Side-chain changes in a minibinder against a GCN5-related N-acetyltransferase

A surface that mixes charged side chains with aromatic rings poses a double problem: a binder must cover the rings while replacing the water it strips from nearby charges. This site on a bacterial GCN5-related N-acetyltransferase presented such a mixture across helices, strands and loops. All structures and binding effects described here were computed rather than measured, and experiments might disagree.

The target sequence was: MLVRTYQQEDIPQIAKLYYNTVHVINSQDYTPEQIQAWAPEIYPKSYWQKRFKKYQVYVVEIEGVLAGFAELESNGHIDCFYVHHQWQRKGVGKQLMKHLETEAKTLNIPYLFAEVSITAKPFFQRMGFVITEERQKDYRQVYFQQFLMKKSLTEFKDKECEN

The starting 71-residue binder was: QSPETRRYRREQAELEPLAARFFPQLRPLERQLRRAEREQGAGSPRAQALRAQIRALKEPFYVRLANYTPL

Modelled complex:
Amino acid sequence: MLVRTYQQEDIPQIAKLYYNTVHVINSQDYTPEQIQAWAPEIYPKSYWQKRFKKYQVYVVEIEGVLAGFAELESNGHIDCFYVHHQWQRKGVGKQLMKHLETEAKTLNIPYLFAEVSITAKPFFQRMGFVITEERQKDYRQVYFQQFLMKKSLTEFKDKECEN
Amino acid sequence: QSPETRRYRREQAELEPLAARFFPQLRPLERQLRRAEREQGAGSPRAQALRAQIRALKEPFYVRLANYTPL
């Protein structure tokens, strides 16, 4: 399992990974109408190329196959965070998140935040994120329940633990 | 309101008019393409021309969409 910065050659697999994860995994918690609005098709290369100018982008590679990817903004925003359906519960998400946290600390980012789906909420909670806001998002005329979740990357001092 | 909620609201306000213009233009072309494929074949000149029109319409929309937070 290798976590690394993306390369342009990764984009075809990233585009398919985004589409397939939504249709295979998120479809267990969302209606067909919501899934169609979320990922109506495999988005073109130009979409991903434009996005990736804005983000630090990391992939998880297992024997030449991308098992996951994530986007990190310089302000601490995790935008995309997707794990391939064949590698669910194999530690891919945890390794990817650990890499994002390490990179964020290198960039002096004090906290991470994300708009988290119903499907991903338990995973983000296990990674130490807390819900700060619950809202409904209107996206392409379809409503989605969404959780704004944050994790502090700064140490919390306890007065009793100074020794 | 948090800065993240302000960003979300701003993005929604920017996306709504883009989507409202885009999808009514796209849907008729997609219907025409499906009809052309059924009646003339996927490789026909009409189907190819419709795919080119759809691509030209989609490209600027997807480039704008790339600026925004997905779900």
């Amino acid at each position: 399992m290798l976590v690394r910065t993306y390369q342009q050659e990764d984009i075809p697999q990233i585009a398919k990974l985004y589409y397939n994860t939504v249709h295979v995994i998120n479809s267990q918690d969302y209606t067909p109408e919501q899934i169609q609005a979320w990922a109506p098709e495999i988005y073109p290369k130009s979409y991903w190329q434009k996005r990736f100018k804005k983000y630090q982008v990391y992939v998880v590679e297992i024997e030449g196959v991308l098992a996951g990817f994530a986007e990190l903004e310089s302000n601490g925003h995790i935008d995309c965070f997707y794990v391939h359906h064949q590698w669910q519960r194999k530690g891919v998400g945890k390794q990817l998140m650990k890499h994002l946290e390490t990179e964020a600390k290198t960039l002096n980012i004090p906290y991470l935040f994300a708009e988290v789906s119903i499907t991903a909420k338990p995973f983000f909670q296990r990674m130490g994120f807390v819900i700060t806001e619950e809202r409904q998002k209107d996206y392409r005329q379809v409503y989605f329940q969404q959780f704004l979740m944050k994790k502090s990357l700064t140490e919390f001092k306890d007065k009793e633990c100074e020794n | 309101q948090s800065p993240e909620t302000r960003r979300y609201r701003r993005e929604q306000a920017e996306l709504e008019p883009l989507a409202a213009r885009f999808f009514p233009q796209l849907r008729p072309l997609e219907r025409q393409l499906r009809r052309a494929e059924r009646e003339q074949g996927a490789g026909s000149p009409r189907a190819q021309a419709l795919r080119a029109q759809i691509r030209a319409l989609k490209e600027p929309f997807y480039v704008r969409l790339a600026n925004y937070t997905p779900l």

The binder met the target with two helices and a C-terminal loop. Each candidate was built from, and compared with, the incumbent, meaning the best design up to that point.

The first candidate carried Y8F in helix 1, where the tyrosine lay against target R135 and K137 and hydrogen-bonded to the backbone of target Q136. Relative to the incumbent, it was predicted to be far worse. No reliable bound structure emerged, and the change was dropped. Phenylalanine lacks the hydroxyl, whose bond may have mattered in this starting background.

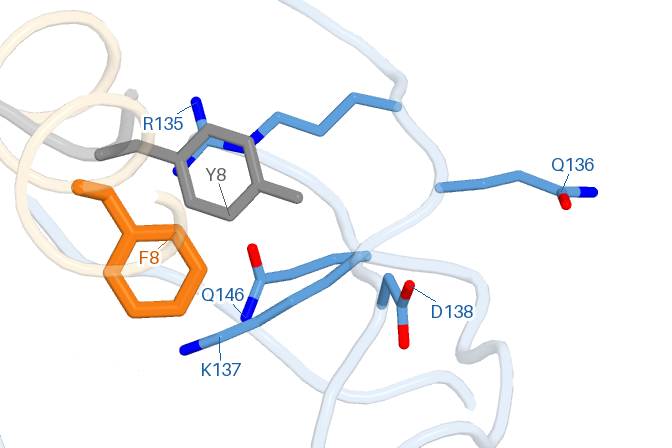
Binder change Y8F is overlaid on the earlier pose, with the old side chain gray, the new one orange, and target residues including R135, Q136 and K137 blue. These views use one predicted model apiece and draw its polar contacts as dashes; the discussion ignores those that don't recur across predictions.

Q12E+L65V altered both helices. Q12 had touched target K137 and bonded to the backbone of target D138, while L65 rested on target Y47. Introducing the pair was predicted to lower binding sharply, and it was discarded. The binder's placement became uncertain. Glutamate may have repelled D138, or the shorter, branched valine may have suited the helix poorly.

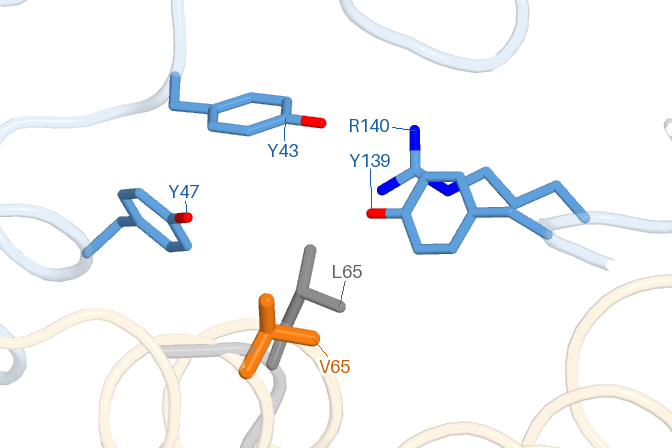
L65V is overlaid on the earlier pose beside target Y43, Y47, Y139 and R140.

E59T replaced a helix 2 glutamate that hydrogen-bonded to target S46. In this variant, predicted recognition of the target was far poorer, with no dependable pose, so E59 stayed. Threonine branches close to the backbone and may have destabilized the helix.

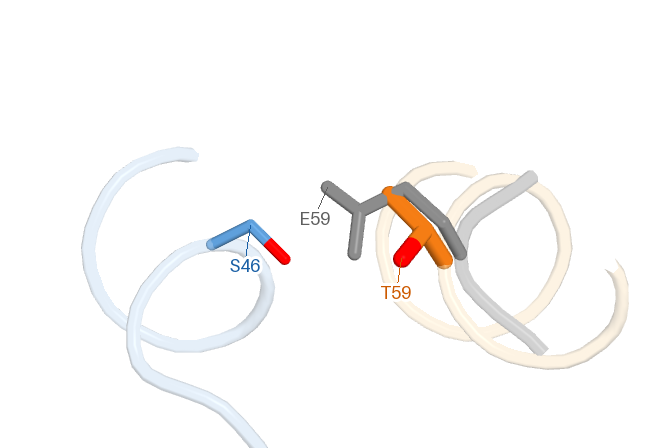
E59T is overlaid on the earlier pose beside target S46.

P60R changed a helix 2 proline that had no lasting contact with the target. It made for a far worse predicted binder, which could not be placed reliably, and was set aside. The contacts did not explain this, though proline may have shaped the helix in a useful way.

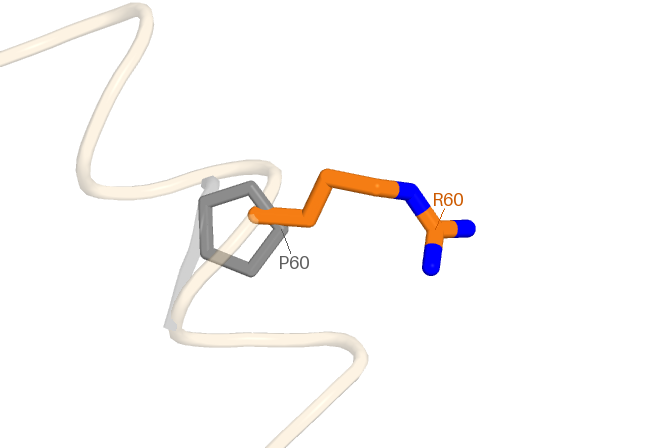
P60R is overlaid on the earlier pose, with no target residue close enough to draw.

T5I+L65F exchanged a helix 1 threonine bonded to target E133 and the leucine lying on target Y47. Compared with the incumbent, the pair was computed to be far worse, gave no convincing complex and was dropped. Either the lost hydroxyl or the bulkier ring could have been responsible.

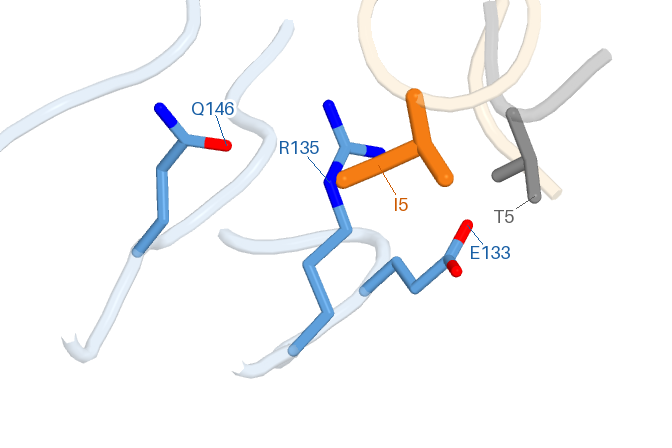
T5I is overlaid on the earlier pose near target E133, R135 and Q146.

Y8F+E16R changed two helix 1 residues: the tyrosine contacting target R135, Q136 and K137, and a glutamate without a steady partner. Introducing both was predicted to raise binding greatly, and this candidate became the incumbent. F8 still lay against R135 and K137, while R16 formed a salt bridge with target D138. Binder R7, L65 and T69 gained contacts with target H77, Y139 and E115, respectively. Because Y8F alone had fared badly, the gain pointed to E16R, probably through placing a positive charge opposite the aspartate.

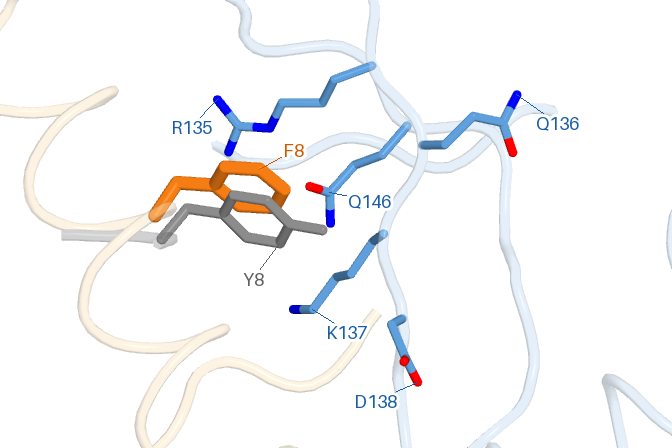
Y8F is shown with target R135, Q136, K137, D138 and Q146.

In R7N+A66M, the original helix 1 arginine had paired with target E73 and touched H77, close to the like charge of target K54. The helix 2 alanine had nestled against target Y47, K50 and R51. Modelled recognition was far poorer, no trustworthy pose remained, and neither change was kept. Methionine may have crowded a tight space, or the missing salt bridge may have been costly.

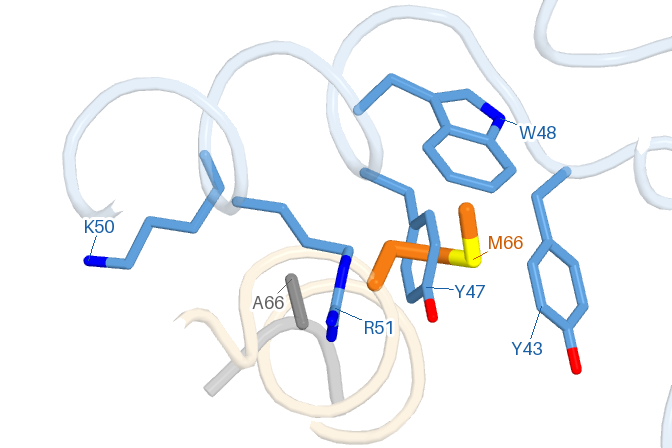
A66M is overlaid on the earlier pose among target Y43, Y47, W48, K50 and R51.

L71P changed the binder's last residue, which touched target W38, K137 and F144 and bonded through its backbone to target Y82. Against the target, it made for a better predicted binder and was carried forward. P71 met target W38, Y139 and F144. Its neighbour P70 gained target Y139 while giving up contact with target R51 and a backbone bond to K137. Consecutive prolines probably stiffened the tail, and proline rings generally sit well against aromatic faces.

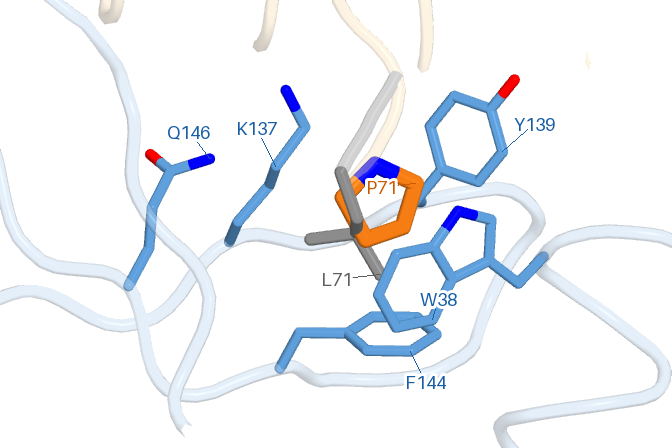
L71P is shown with target W38, K137, Y139 and F144.

F61Y added a hydroxyl to a helix 2 ring that only grazed target R140. Set against the incumbent, it was predicted to be better and took its place. Y61 both leaned on R140 and hydrogen-bonded to it. Binder A19 gained target Q141, while binder L15 and L65 lost target Y139 and Y47, respectively. The new polar bond plausibly helped outweigh those losses.

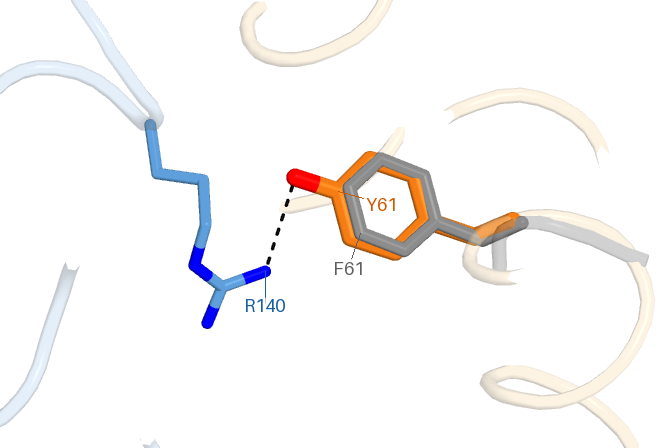
F61Y is shown with target R140.

S2D+E59G replaced an N-terminal loop serine that brushed target K150 and the glutamate bonded to target S46. Introducing them lowered computed binding steeply and left the pose unresolved, so the incumbent stood. Glycine, like threonine, tends to weaken helices, although the effect of S2D could not be separated out.

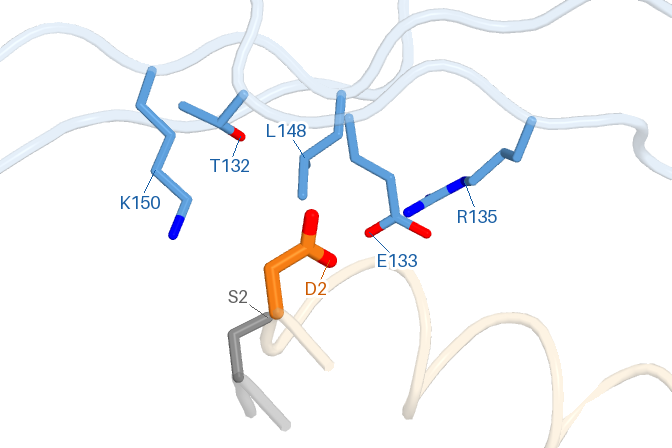
S2D is overlaid on the earlier pose near target E133, R135, L148 and K150.

P70A removed a tail proline that lay against target Y18 and Y139. In this variant, predicted recognition was far poorer, with no reliable placement, and proline was retained. Alanine likely offered those tyrosines less surface and let the tail move more freely.

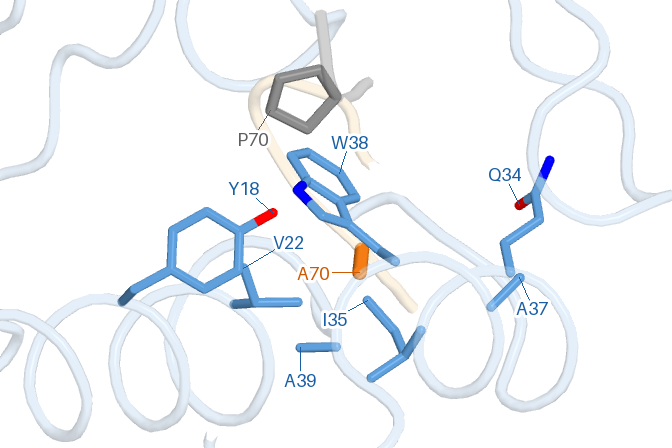
P70A is overlaid on the earlier pose near target Y18, V22, I35 and W38.

Q12M+L65P changed the glutamine that touched target K137 and bonded to the D138 backbone, along with the leucine then lying among target Y43, Y139 and R140. The pair made for a far worse predicted binder, lacked a credible pose and was rejected. Methionine could not supply the same hydrogen bond, and proline may have broken helix 2, but neither was tested alone.

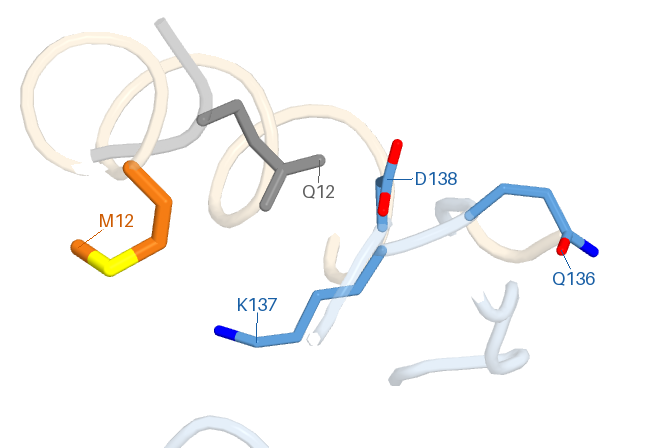
Q12M is overlaid on the earlier pose beside target Q136, K137 and D138.

R16E restored the starting glutamate in place of the arginine paired with target D138. Relative to the incumbent, it was predicted to be about equivalent, and R16 stayed. E16 scarcely reached D138, while binder L65 regained target Y47. The salt bridge thus seemed dispensable by this stage, perhaps because Y61 and P71 supported the interface elsewhere. The value of a change can depend on the sequence around it.

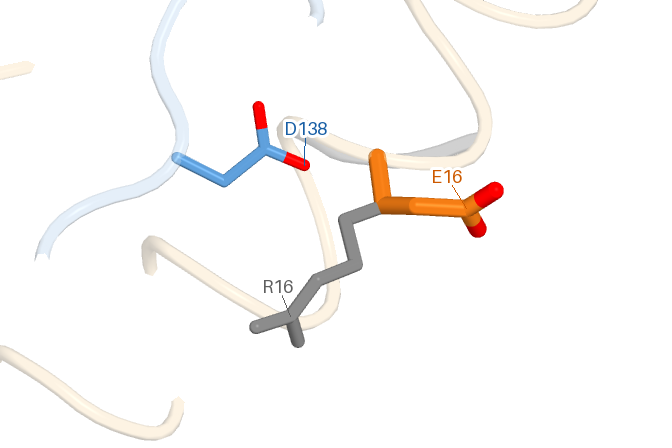
R16E is shown with target D138.

F22E+Y68Q replaced two aromatic residues. F22 in helix 1 had only skimmed target R140, and Y68 in the tail had bonded through its backbone to target R51. Introducing the pair was predicted to reduce binding severely, with no settled pose, and it was discarded. Such sparse contacts did not account for the loss; one or both rings may have supported the binder's own fold.

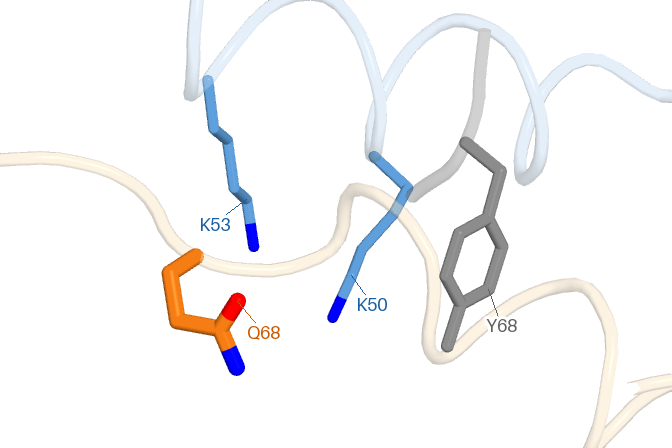
Y68Q is overlaid on the earlier pose near target K50 and K53.

V63Y enlarged a helix 2 residue resting on target S46 and K50. In this variant, modelled recognition was essentially intact, and the incumbent remained. Y63 kept both contacts and added a backbone bond to K50, while binder E59 lost its bond to S46. The position apparently had room for a ring, and that E59 bond did not appear essential.

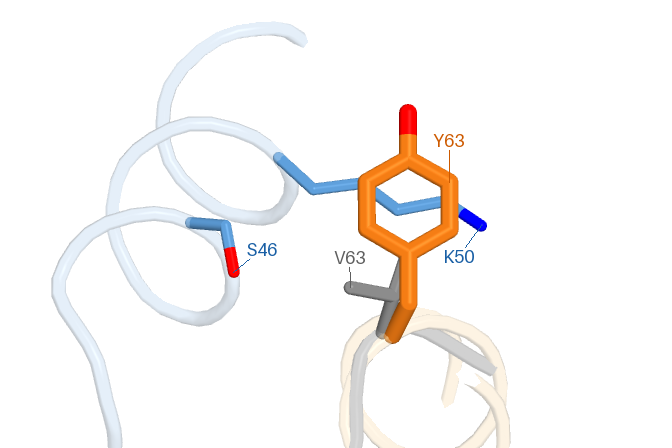
V63Y is shown with target S46 and K50.

Y68F removed the hydroxyl from the tail residue whose backbone bonded to target R51. It made for a roughly unchanged predicted binder and was not adopted. The backbone bond persisted, and binder L15 and L65 regained target Y139 and Y47, respectively. The hydroxyl therefore seemed to contribute little.

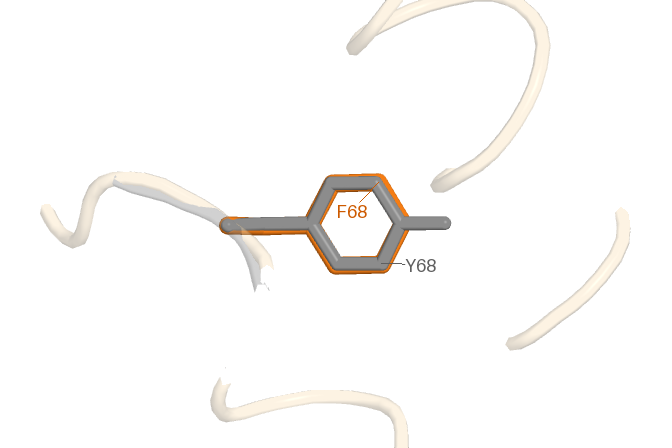
Y68F is shown with no target residue close enough to draw.

T5F+L65N replaced the threonine bonded to target E133 and the leucine contacting target Y43, Y139 and R140. Compared with the incumbent, it was computed to be far worse, yielded no dependable complex and was dropped. A nonpolar ring facing a carboxylate, or a polar amide replacing hydrophobic packing, could each have explained the loss.

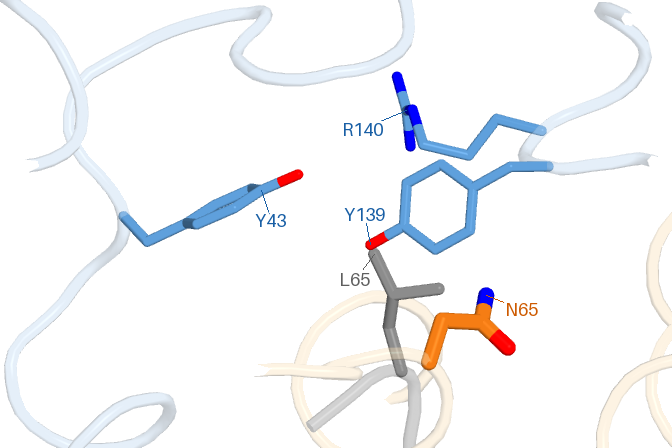
L65N is overlaid on the earlier pose beside target Y43, Y139 and R140.

The best design overall carried Y8F+E16R+F61Y+L71P and was predicted to bind far better than the start, with a confidently modelled interface. Its sequence was: QSPETRRFRREQAELRPLAARFFPQLRPLERQLRRAEREQGAGSPRAQALRAQIRALKEPYYVRLANYTPP

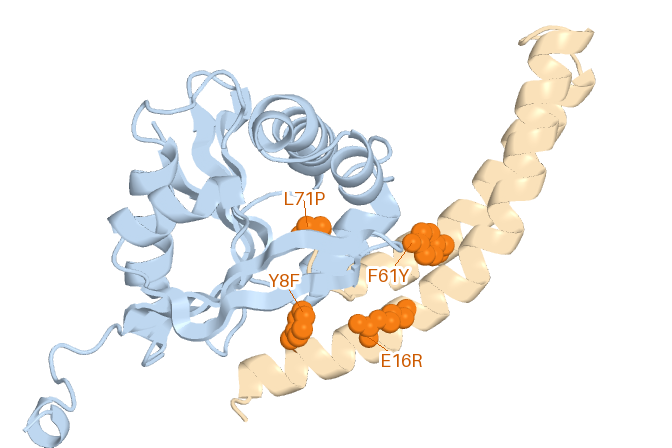
The whole final complex shows the target in pale blue and the binder in pale orange, with side chains that differ from the start as orange spheres.

Taken together, the predictions favored a tail with prolines at binder positions 70 and 71 against target Y18, W38, Y139 and F144, and a tyrosine at binder position 61 bonding to target R140. They also favored arginine at 16 opposite target D138, with phenylalanine at 8 against target R135 and K137, although the arginine mattered little once Y61 and P71 were present. Binder E4 and K58 formed salt bridges with target K150 and E41, and binder Y62 lay on target Y43 and P44, but these were never varied.

On evidence from paired changes only, the predictions favored keeping the binder's hydrogen-bonding T5 and Q12, positive R7, aliphatic L65, small A66 and aromatic rings at 22 and 68. They tolerated tyrosine at 63 and phenylalanine at 68. The clearest things they argued against were a poor helix former at 59, arginine in place of P60 and alanine in place of P70.